Student: The target is a DUF1844 domain-containing protein, and the site covers a helical surface and an adjoining acidic loop.

Target: MSGTSSDEARDIAEVPAVEVINTVAVHLLSAAAVKCGLADDPESQLDLDEARKLINALAGLVTASAPELGDHHARALRDGLRTVQLAFREASHFPDEPGKGPGEKWTGPVN

Starting antibody Fv: VH: EVQLVESGGDLVKPGGSLKLSCAASRFTFWLFGMSWVRQTPDKRLEWVATIKAMEPETYYPDSVKGRFTISRDNAKNTLYLQMSSLRSEDTAMYYCARSYGVYMNYWGQGTSVTVSS VL: DVVMTQTPLSLPVSLGDQASISCRSSQSLVTKKGINLLHWYLQKPGQSPKVLMYKASDRFSGVSDRFSGSGSGTDFTLKISRVEAEDLGVYFCSQSLKYPITFGAGTKLELK

The predicted pose of the binder on its target:
Amino acid sequence: MSGTSSDEARDIAEVPAVEVINTVAVHLLSAAAVKCGLADDPESQLDLDEARKLINALAGLVTASAPELGDHHARALRDGLRTVQLAFREASHFPDEPGKGPGEKWTGPVN
Amino acid sequence: EVQLVESGGDLVKPGGSLKLSCAASRFTFWLFGMSWVRQTPDKRLEWVATIKAMEPETYYPDSVKGRFTISRDNAKNTLYLQMSSLRSEDTAMYYCARSYGVYMNYWGQGTSVTVSS
Amino acid sequence: DVVMTQTPLSLPVSLGDQASISCRSSQSLVTKKGINLLHWYLQKPGQSPKVLMYKASDRFSGVSDRFSGSGSGTDFTLKISRVEAEDLGVYFCSQSLKYPITFGAGTKLELK
């Protein structure tokens, strides 16, 4: 069986801030994807109220931290954010008006 | 747009092995589950394997379970299907497909596998 | 396994006709949340399958509103209001409620 996830935890004092931010953003992105129905379990954890919270937090984090992350990391996270914003819209029975969807106060309308 | 390109299809003898690859690009690969689906000579579609996003969980129908292994390398954006103990009924066009939750919204162009004596 | 039965297997049409394709499942495809996990794929000649409809009635992005899907539980229908040349090919229904994921045998939409 695989080892525990905490076995490999580094001393937080030695972890660069950009790496901490990226790790948190990836966790938000992964959770949002699951809550938007991208997990392929038919009785999945689709929960748009929770997805909205996660996408809003992710959008704010990416927007605030983009200058510190560098172009490569910021682009990857924005691409992922767009992916979950679109998945949220697809899963919505009554899609939000453009500009009113999760994270869109930070990103603008998602195409 | 989403791009999926399969490779590795070949002519093999029964009992042989083959490894298929699917190069993925233009989307955030690790966020999506991935599947292999084959189309047999009679044009029927048969699901072959699924690997979930983020998790190592894999799923197979009884027809291939124990002989085929789906795997992925998220750093290389590549999906794999290791096939062993091949049989004539495994002859098919093999497609990789991106799972979008509960359906497959993009499919590659396929790679041909022929198993014959 | 959930068996998917499509009818007809061949559907000859003239351009401009309305077309209707049936898909029946051996078990209900409804989730606990009321969602029908029945999907339609179109394979045009010489191409790989592409998603056309998902969750019974939702059109994939870019799919003409000439296509409509209906049905619930075990009986599903795909309709084309006015067949165009680009609609020709083989239509597959598929369920994803239960493993193994299964497909119907296909309906070939072809010119008469």

Numbering is sequential along each chain. How do the two meet?

Tutor: All structures and outcomes here are computed, and no experiment backs them. Heavy-chain W30, L31, F32 and M54 lie over target V26, L29, S30, L38 and T83. Heavy-chain Y100 and Y103 and light-chain Y54 hydrogen-bond to target E90. Along the target's loop, heavy-chain K52 meets D40, while light-chain L37 and K32 meet P42 and E43.

Student: Would heavy-chain Y103E be considered an affinity-maturing change?

Tutor: No, it erodes predicted affinity. This CDR-H3 tyrosine hydrogen-bonds to target E90. Glutamate would put one negative charge beside another, so repulsion is plausible, though the variant cannot be placed reliably. The starting design remains the running best.

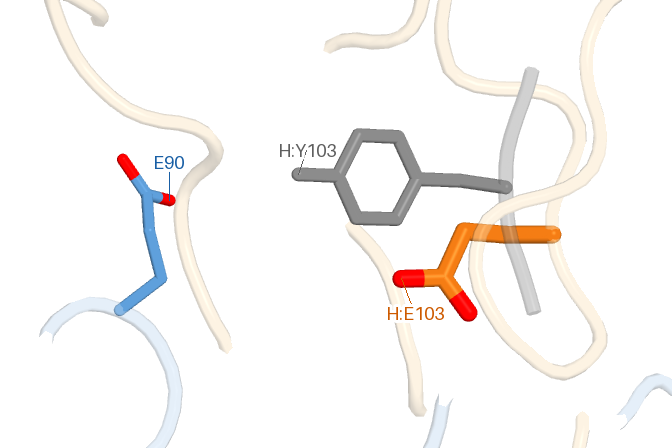
Heavy-chain Y103E beside target E90, with the old side chain gray, the new one orange and the target blue. Dashes in these pictures mark polar contacts in a single prediction; a bond that most other predictions lack is treated as absent in the text.

Student: Does heavy-chain T28A with K52Y undermine what the running best already does well?

Tutor: Yes, predicted binding suffers badly. Heavy-chain T28 grazes target D79, G80 and T83, and heavy-chain K52 rests against target D40. Losing a hydroxyl, or a positive charge near the acidic loop, could each hurt, but there is no dependable model of the variant to consult.

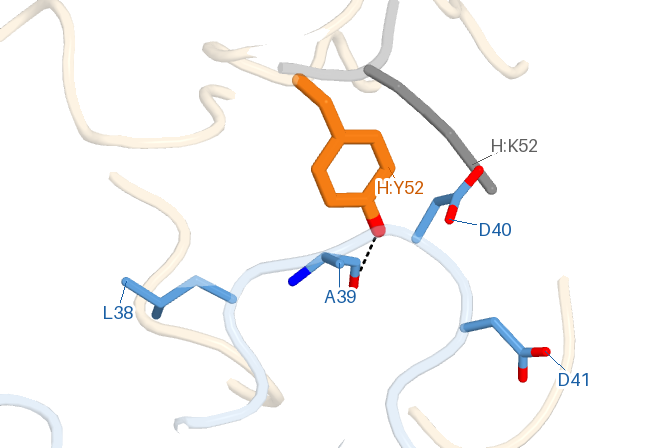
Heavy-chain K52Y with target L38, A39, D40 and D41.

Student: Could light-chain T31N give the binder a tighter hold?

Tutor: Yes, a tighter hold is predicted. This CDR-L1 threonine only brushes target P42 and E43, whereas asparagine hydrogen-bonds to the backbone of P42. Its amide probably reaches a carbonyl that the shorter side chain misses. Light-chain K33 also gains a bond to the backbone of target S44, and the variant becomes the running best.

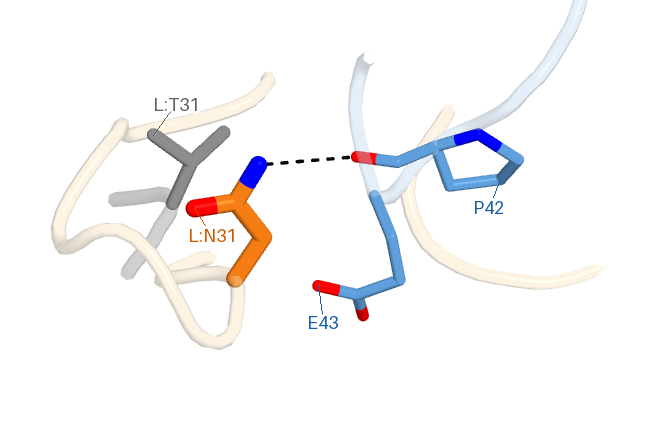
Light-chain T31N with target P42 and E43.

Student: What happens to binding with heavy-chain I51R and Y100M?

Tutor: It is predicted to rise sharply, and both mutations carry forward. Methionine gives up tyrosine's hydrogen bond to target E90 but still lies against L38, A87 and E90, where its flexibility may ease the fit. Heavy-chain T28 now engages target D79, G80 and T83. Heavy-chain 51 has no lasting contact before or after, but could act indirectly, so neither mutation gets sole credit.

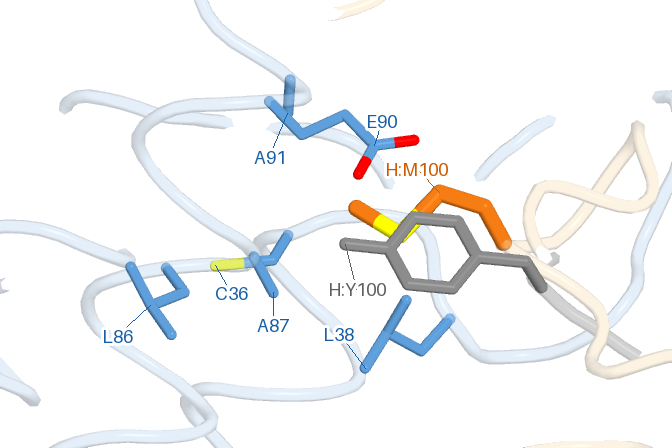
Heavy-chain Y100M among target L38, A87 and E90.

Student: Up, down, or flat: binding after heavy-chain M100H and light-chain N31T?

Tutor: Far down, in the prediction. Histidine keeps target L38 but loses A87 and E90, and threonine forfeits the bond to target P42. Heavy-chain S99 and N105 also lose their bonds to target D40 and E90. The rigid ring may fit poorly, but this step cannot divide the blame.

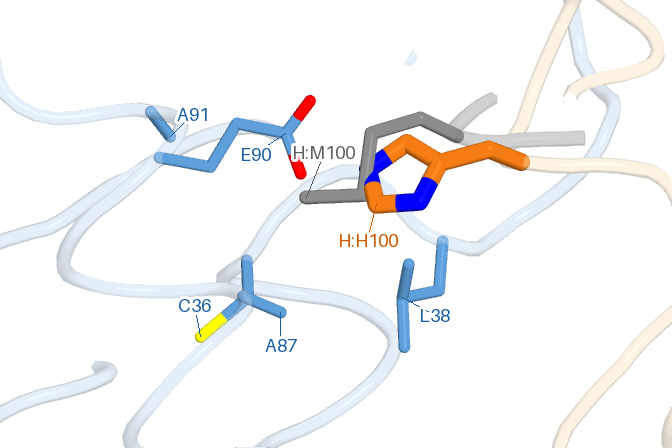
Heavy-chain M100H among target L38, A87 and E90.

Student: Would heavy-chain G33Q and V102T, with light-chain D58N, mature affinity?

Tutor: No, predicted affinity stays about flat, and none is kept. Threonine settles against target D40 and P42, and heavy-chain K52 gains a salt bridge to target D41. However, heavy-chain positions 33 and 99 lose hydrogen bonds to target D40, and light-chain 58 loses its bond to target H93. Gains and losses seem to cancel.

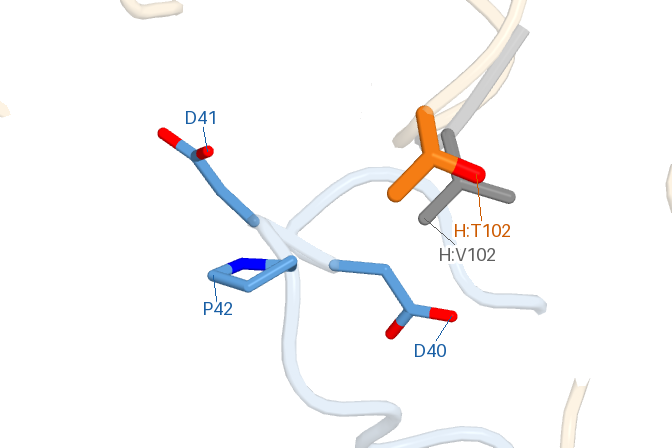
Heavy-chain V102T with target D40, D41 and P42.

Student: Does light-chain N31T alone undermine the running best?

Tutor: Yes, it severely undermines modelled binding. It removes the amide that bonds to the backbone of target P42, and no trustworthy bound arrangement emerges. With nothing else changed, asparagine evidently matters in this background, and it stays.

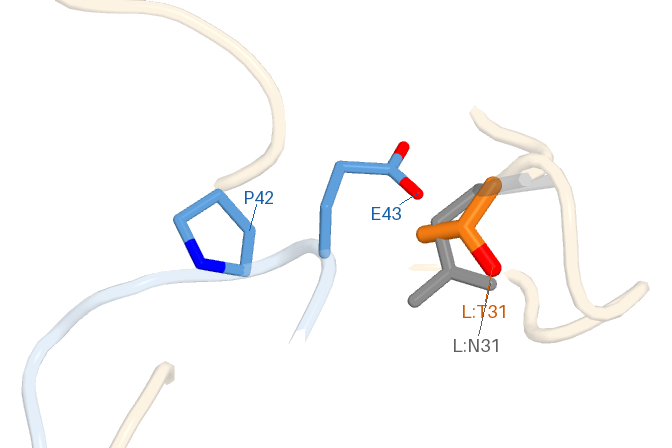
Light-chain N31T with target P42 and E43.

Student: Could heavy-chain F29L and M100R, with light-chain N31T, tighten the hold?

Tutor: Yes, the computed hold is tighter, making this the running best. Arginine keeps methionine's contact with target L38, hydrogen-bonds to the backbones of target C36 and A87, and forms a salt bridge with E90. A long stem with a charged tip seems suited to a leucine flanked by carbonyls and an acid. Heavy-chain M54 also gains target A33 and V34, though heavy-chain Y103 loses its bond to E90.

Heavy-chain 29 has no stable contact either way, but may contribute indirectly. Light-chain T31 now rests on target E43, so the need for asparagine apparently depends on the surrounding design.

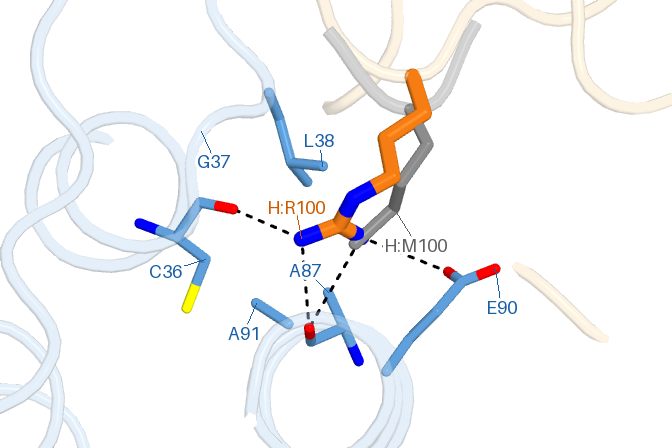
Heavy-chain M100R among target C36, L38, A87 and E90.

Student: What happens to binding with heavy-chain G33A, M54I and P56D?

Tutor: It is expected to stay put, so the running best stands. Isoleucine retains target S30 and A33 but drops methionine's contacts with V34, L38 and A39. Alanine's closer contact with target D40, and a new bond from light-chain K33 to target Q45, may compensate. Heavy-chain 56 has no steady partner on the target.

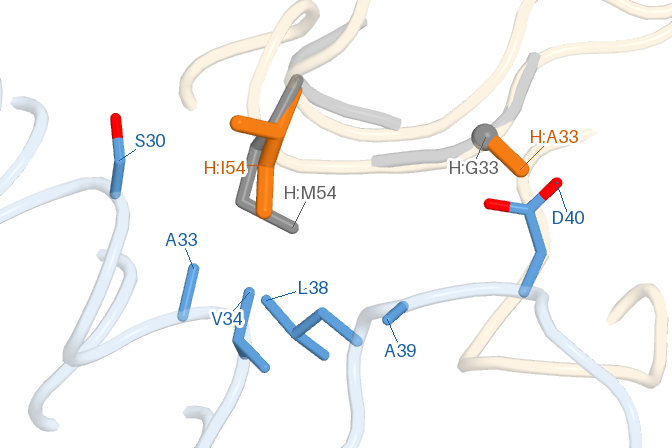
Heavy-chain M54I and G33A with target S30, A33, V34 and D40.

Student: Up, down, or flat after heavy-chain M54I and E57K?

Tutor: Down, as modelled. Isoleucine holds only target S30 this time, and heavy-chain 57 stays out of contact. A side chain branching close to its backbone probably cannot span the patch as methionine does, although the charge reversal might also cost something.

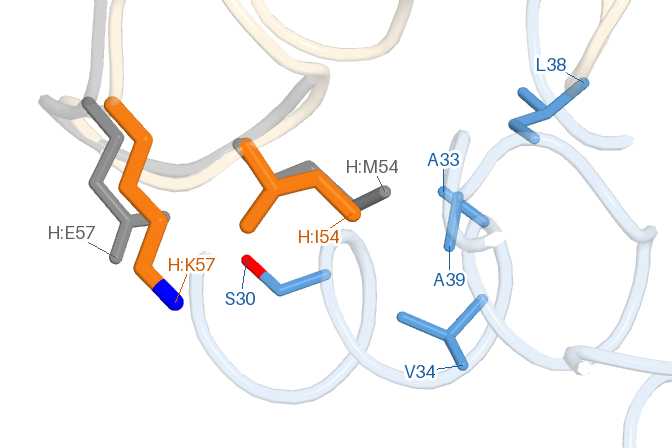
Heavy-chain M54I and E57K with target S30, A33, V34, L38 and A39.

Student: Would heavy-chain N105A with light-chain T31S count as affinity maturation?

Tutor: No, predicted affinity erodes. Alanine loses asparagine's faint contact with target E90. Serine, lacking threonine's methyl group, only skims target P42 and E43. Light-chain K33 gains contact with E43, but that apparently does not offset shrinking both side chains.

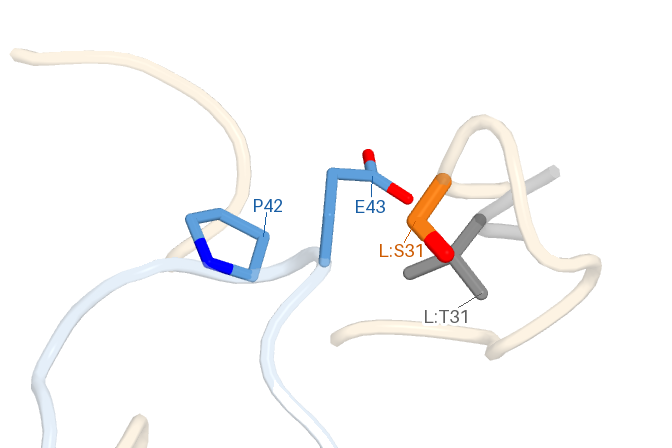
Light-chain T31S with target P42 and E43.

Student: Do heavy-chain W30Y and L31W undermine the running best?

Tutor: Yes, predicted binding falls steeply. Tyrosine loses the contacts that tryptophan makes with target V26 and L29. The new tryptophan next door adds target A33 and G80 to L29 and T83, yet heavy-chain R26 and T28 lose their hydrogen bonds to target R82, G80 and T83. Relocating the bulk may unseat CDR-H1.

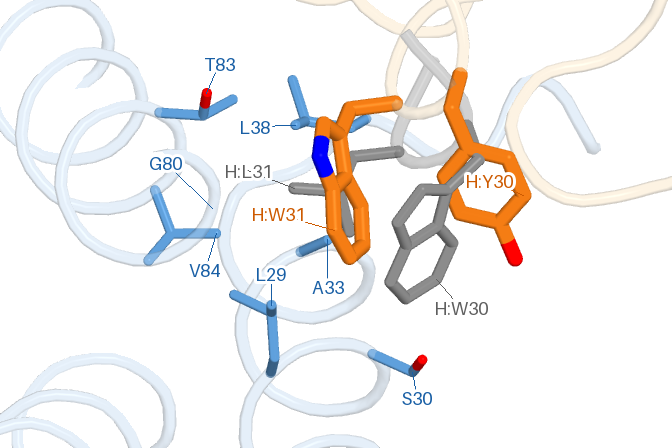
Heavy-chain L31W and W30Y with target L29, A33, G80 and T83.

Student: Could heavy-chain R100S and V102I give a tighter hold?

Tutor: No, a much looser one is predicted, with no reliable placement on the target. Serine has neither arginine's reach toward the backbones of target C36 and A87 nor its charge for E90. That is the likelier cause, since heavy-chain V102 only grazes the target's loop, but the mutations are not separated here.

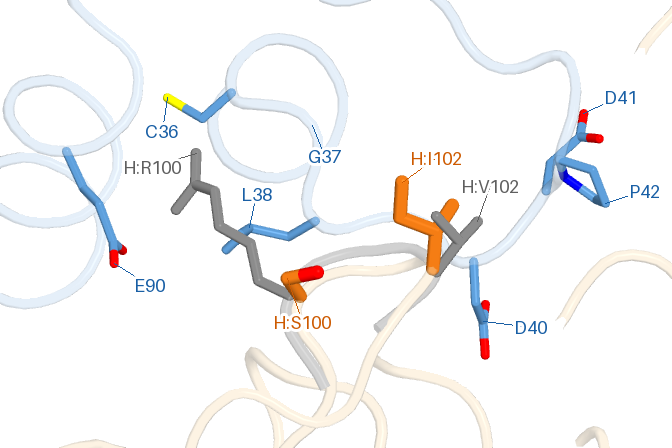
Heavy-chain R100S and V102I, overlaid on the earlier design's pose, with target C36, L38, D40 and E90.

Student: What happens with heavy-chain F27W and L31V plus light-chain T31Y?

Tutor: Computed binding drops greatly. Beforehand, heavy-chain L31 sits against target L29 and T83, heavy-chain F27 brushes T83, and light-chain T31 meets target E43. Valine may fall short and the larger rings may crowd, but the variant's structure is too uncertain to say.

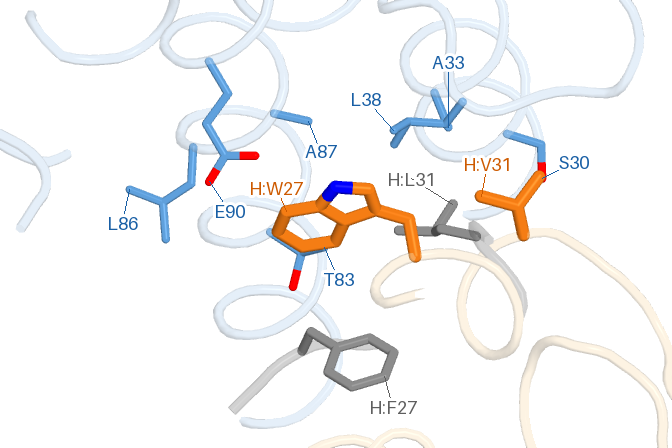
Heavy-chain L31V and F27W with target A33, L38, T83 and L86.

Student: Up, down, or flat after heavy-chain T28D and G33S with light-chain T31Q?

Tutor: Far down, by prediction, and the new contacts are uncertain. Heavy-chain T28 hydrogen-bonds to target G80 and T83, and an aspartate there might be repelled by nearby target D79. The other mutations alter residues beside target D40 and E43 and could share the blame.

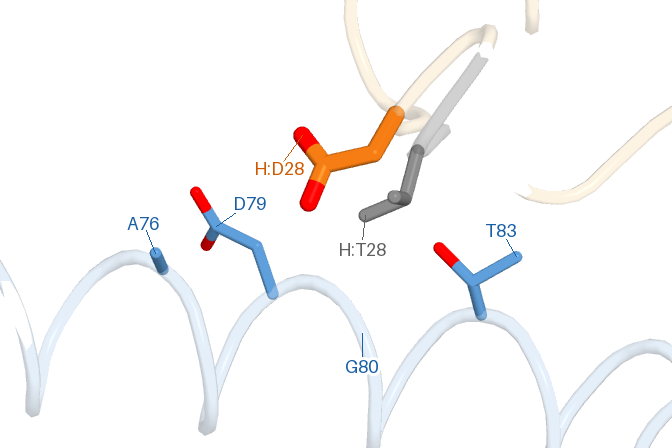
Heavy-chain T28D, overlaid on the earlier design's pose, with target D79, G80 and T83.

Student: Would heavy-chain G33A with V102I be affinity-maturing?

Tutor: No, modelled affinity declines. Alanine again sits closer to target D40, while isoleucine merely brushes D41 and P42. Light-chain K32 and K33 stop resting against target E43 and Q45, so extra bulk at one end of the target's loop may disturb the other.

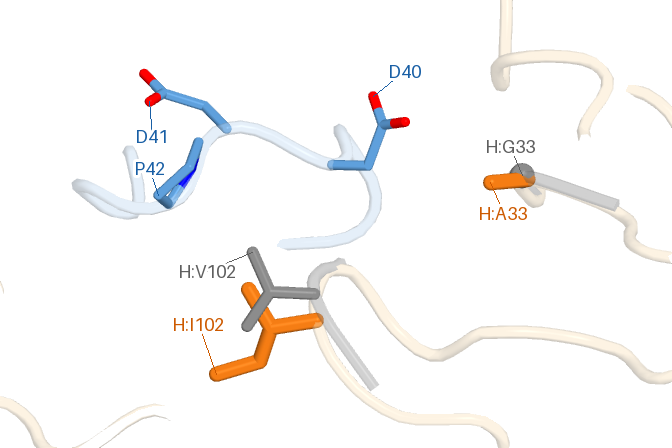
Heavy-chain V102I and G33A with target D40, D41 and P42.

Student: Do heavy-chain G33F, G101F and N105S undermine the running best?

Tutor: Yes, they weaken predicted binding. Heavy-chain F33 lies against target A39 and D40, but heavy-chain F101 makes only glancing contact and the serine loses touch with target E90. Heavy-chain K52 and light-chain K32 and K33 all lose packing along the target's loop, suggesting that the rings displace useful neighbours.

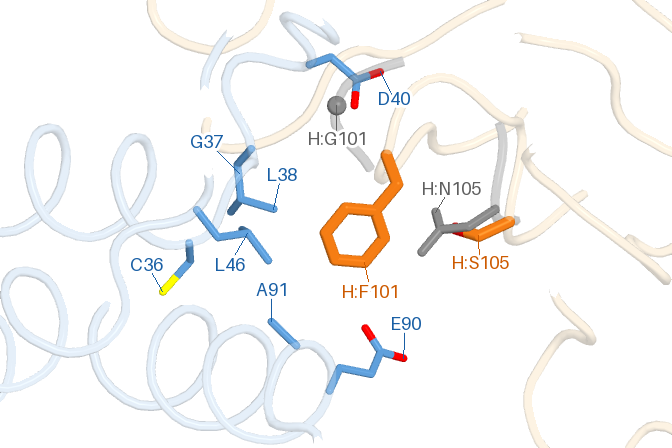
Heavy-chain G101F and N105S with target G37, L38, D40 and E90.

Student: Could heavy-chain M54L with light-chain L97K tighten the hold?

Tutor: No, the predicted hold is looser. Leucine keeps target S30 and A33 but misses V34, L38 and A39, again suggesting that methionine's reach matters. Lysine also loses a slight contact with target P42, although heavy-chain V102 now settles against that proline.

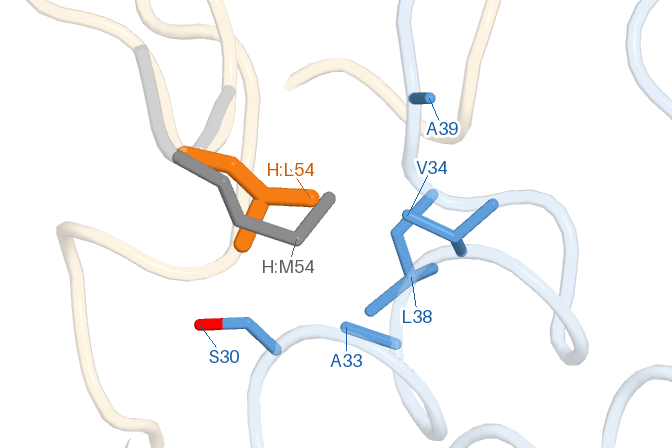
Heavy-chain M54L with target S30, A33, V34, L38 and A39.

Student: Which design comes out best overall?

Tutor: The one from the eighth step, predicted to bind far better than the start, with a confidently modelled interface. It carries heavy-chain F29L, I51R and Y100R, and its light chain is back to the starting sequence.

Final design: VH: EVQLVESGGDLVKPGGSLKLSCAASRFTLWLFGMSWVRQTPDKRLEWVATRKAMEPETYYPDSVKGRFTISRDNAKNTLYLQMSSLRSEDTAMYYCARSRGVYMNYWGQGTSVTVSS VL: DVVMTQTPLSLPVSLGDQASISCRSSQSLVTKKGINLLHWYLQKPGQSPKVLMYKASDRFSGVSDRFSGSGSGTDFTLKISRVEAEDLGVYFCSQSLKYPITFGAGTKLELK

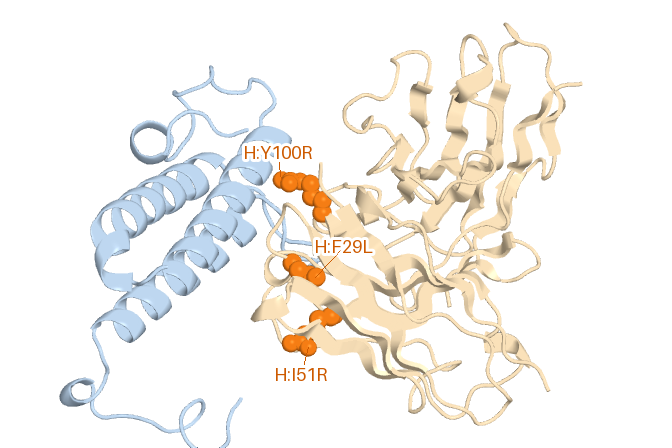
The whole final complex, with the target pale blue, the binder pale orange and side chains that differ from the start as orange spheres.

Student: What does this target want from a binder?

Tutor: The predictions favor a long, positive side chain at heavy-chain 100, where arginine joins target L38, E90 and nearby backbone. On the helices, they favor keeping heavy-chain T28 for hydrogen bonds, heavy-chain W30, L31 and F32 for hydrophobic contact, and an unbranched methionine at heavy-chain 54. Along the acidic loop, the best design keeps heavy-chain K52 and light-chain K32 and K33, with light-chain L37 on target P42. Light-chain 31 suits asparagine or threonine, depending on the background.

They disfavor acids at heavy-chain 103 and probably 28, both near target acids, along with serine or histidine at heavy-chain 100 and rearranged bulk in CDR-H1. Enlarging heavy-chain 33, 101 or 102 brings no predicted gain. Most of these preferences are inferred from combined mutations, and they suggest avoiding any new contact that comes at the expense of established ones.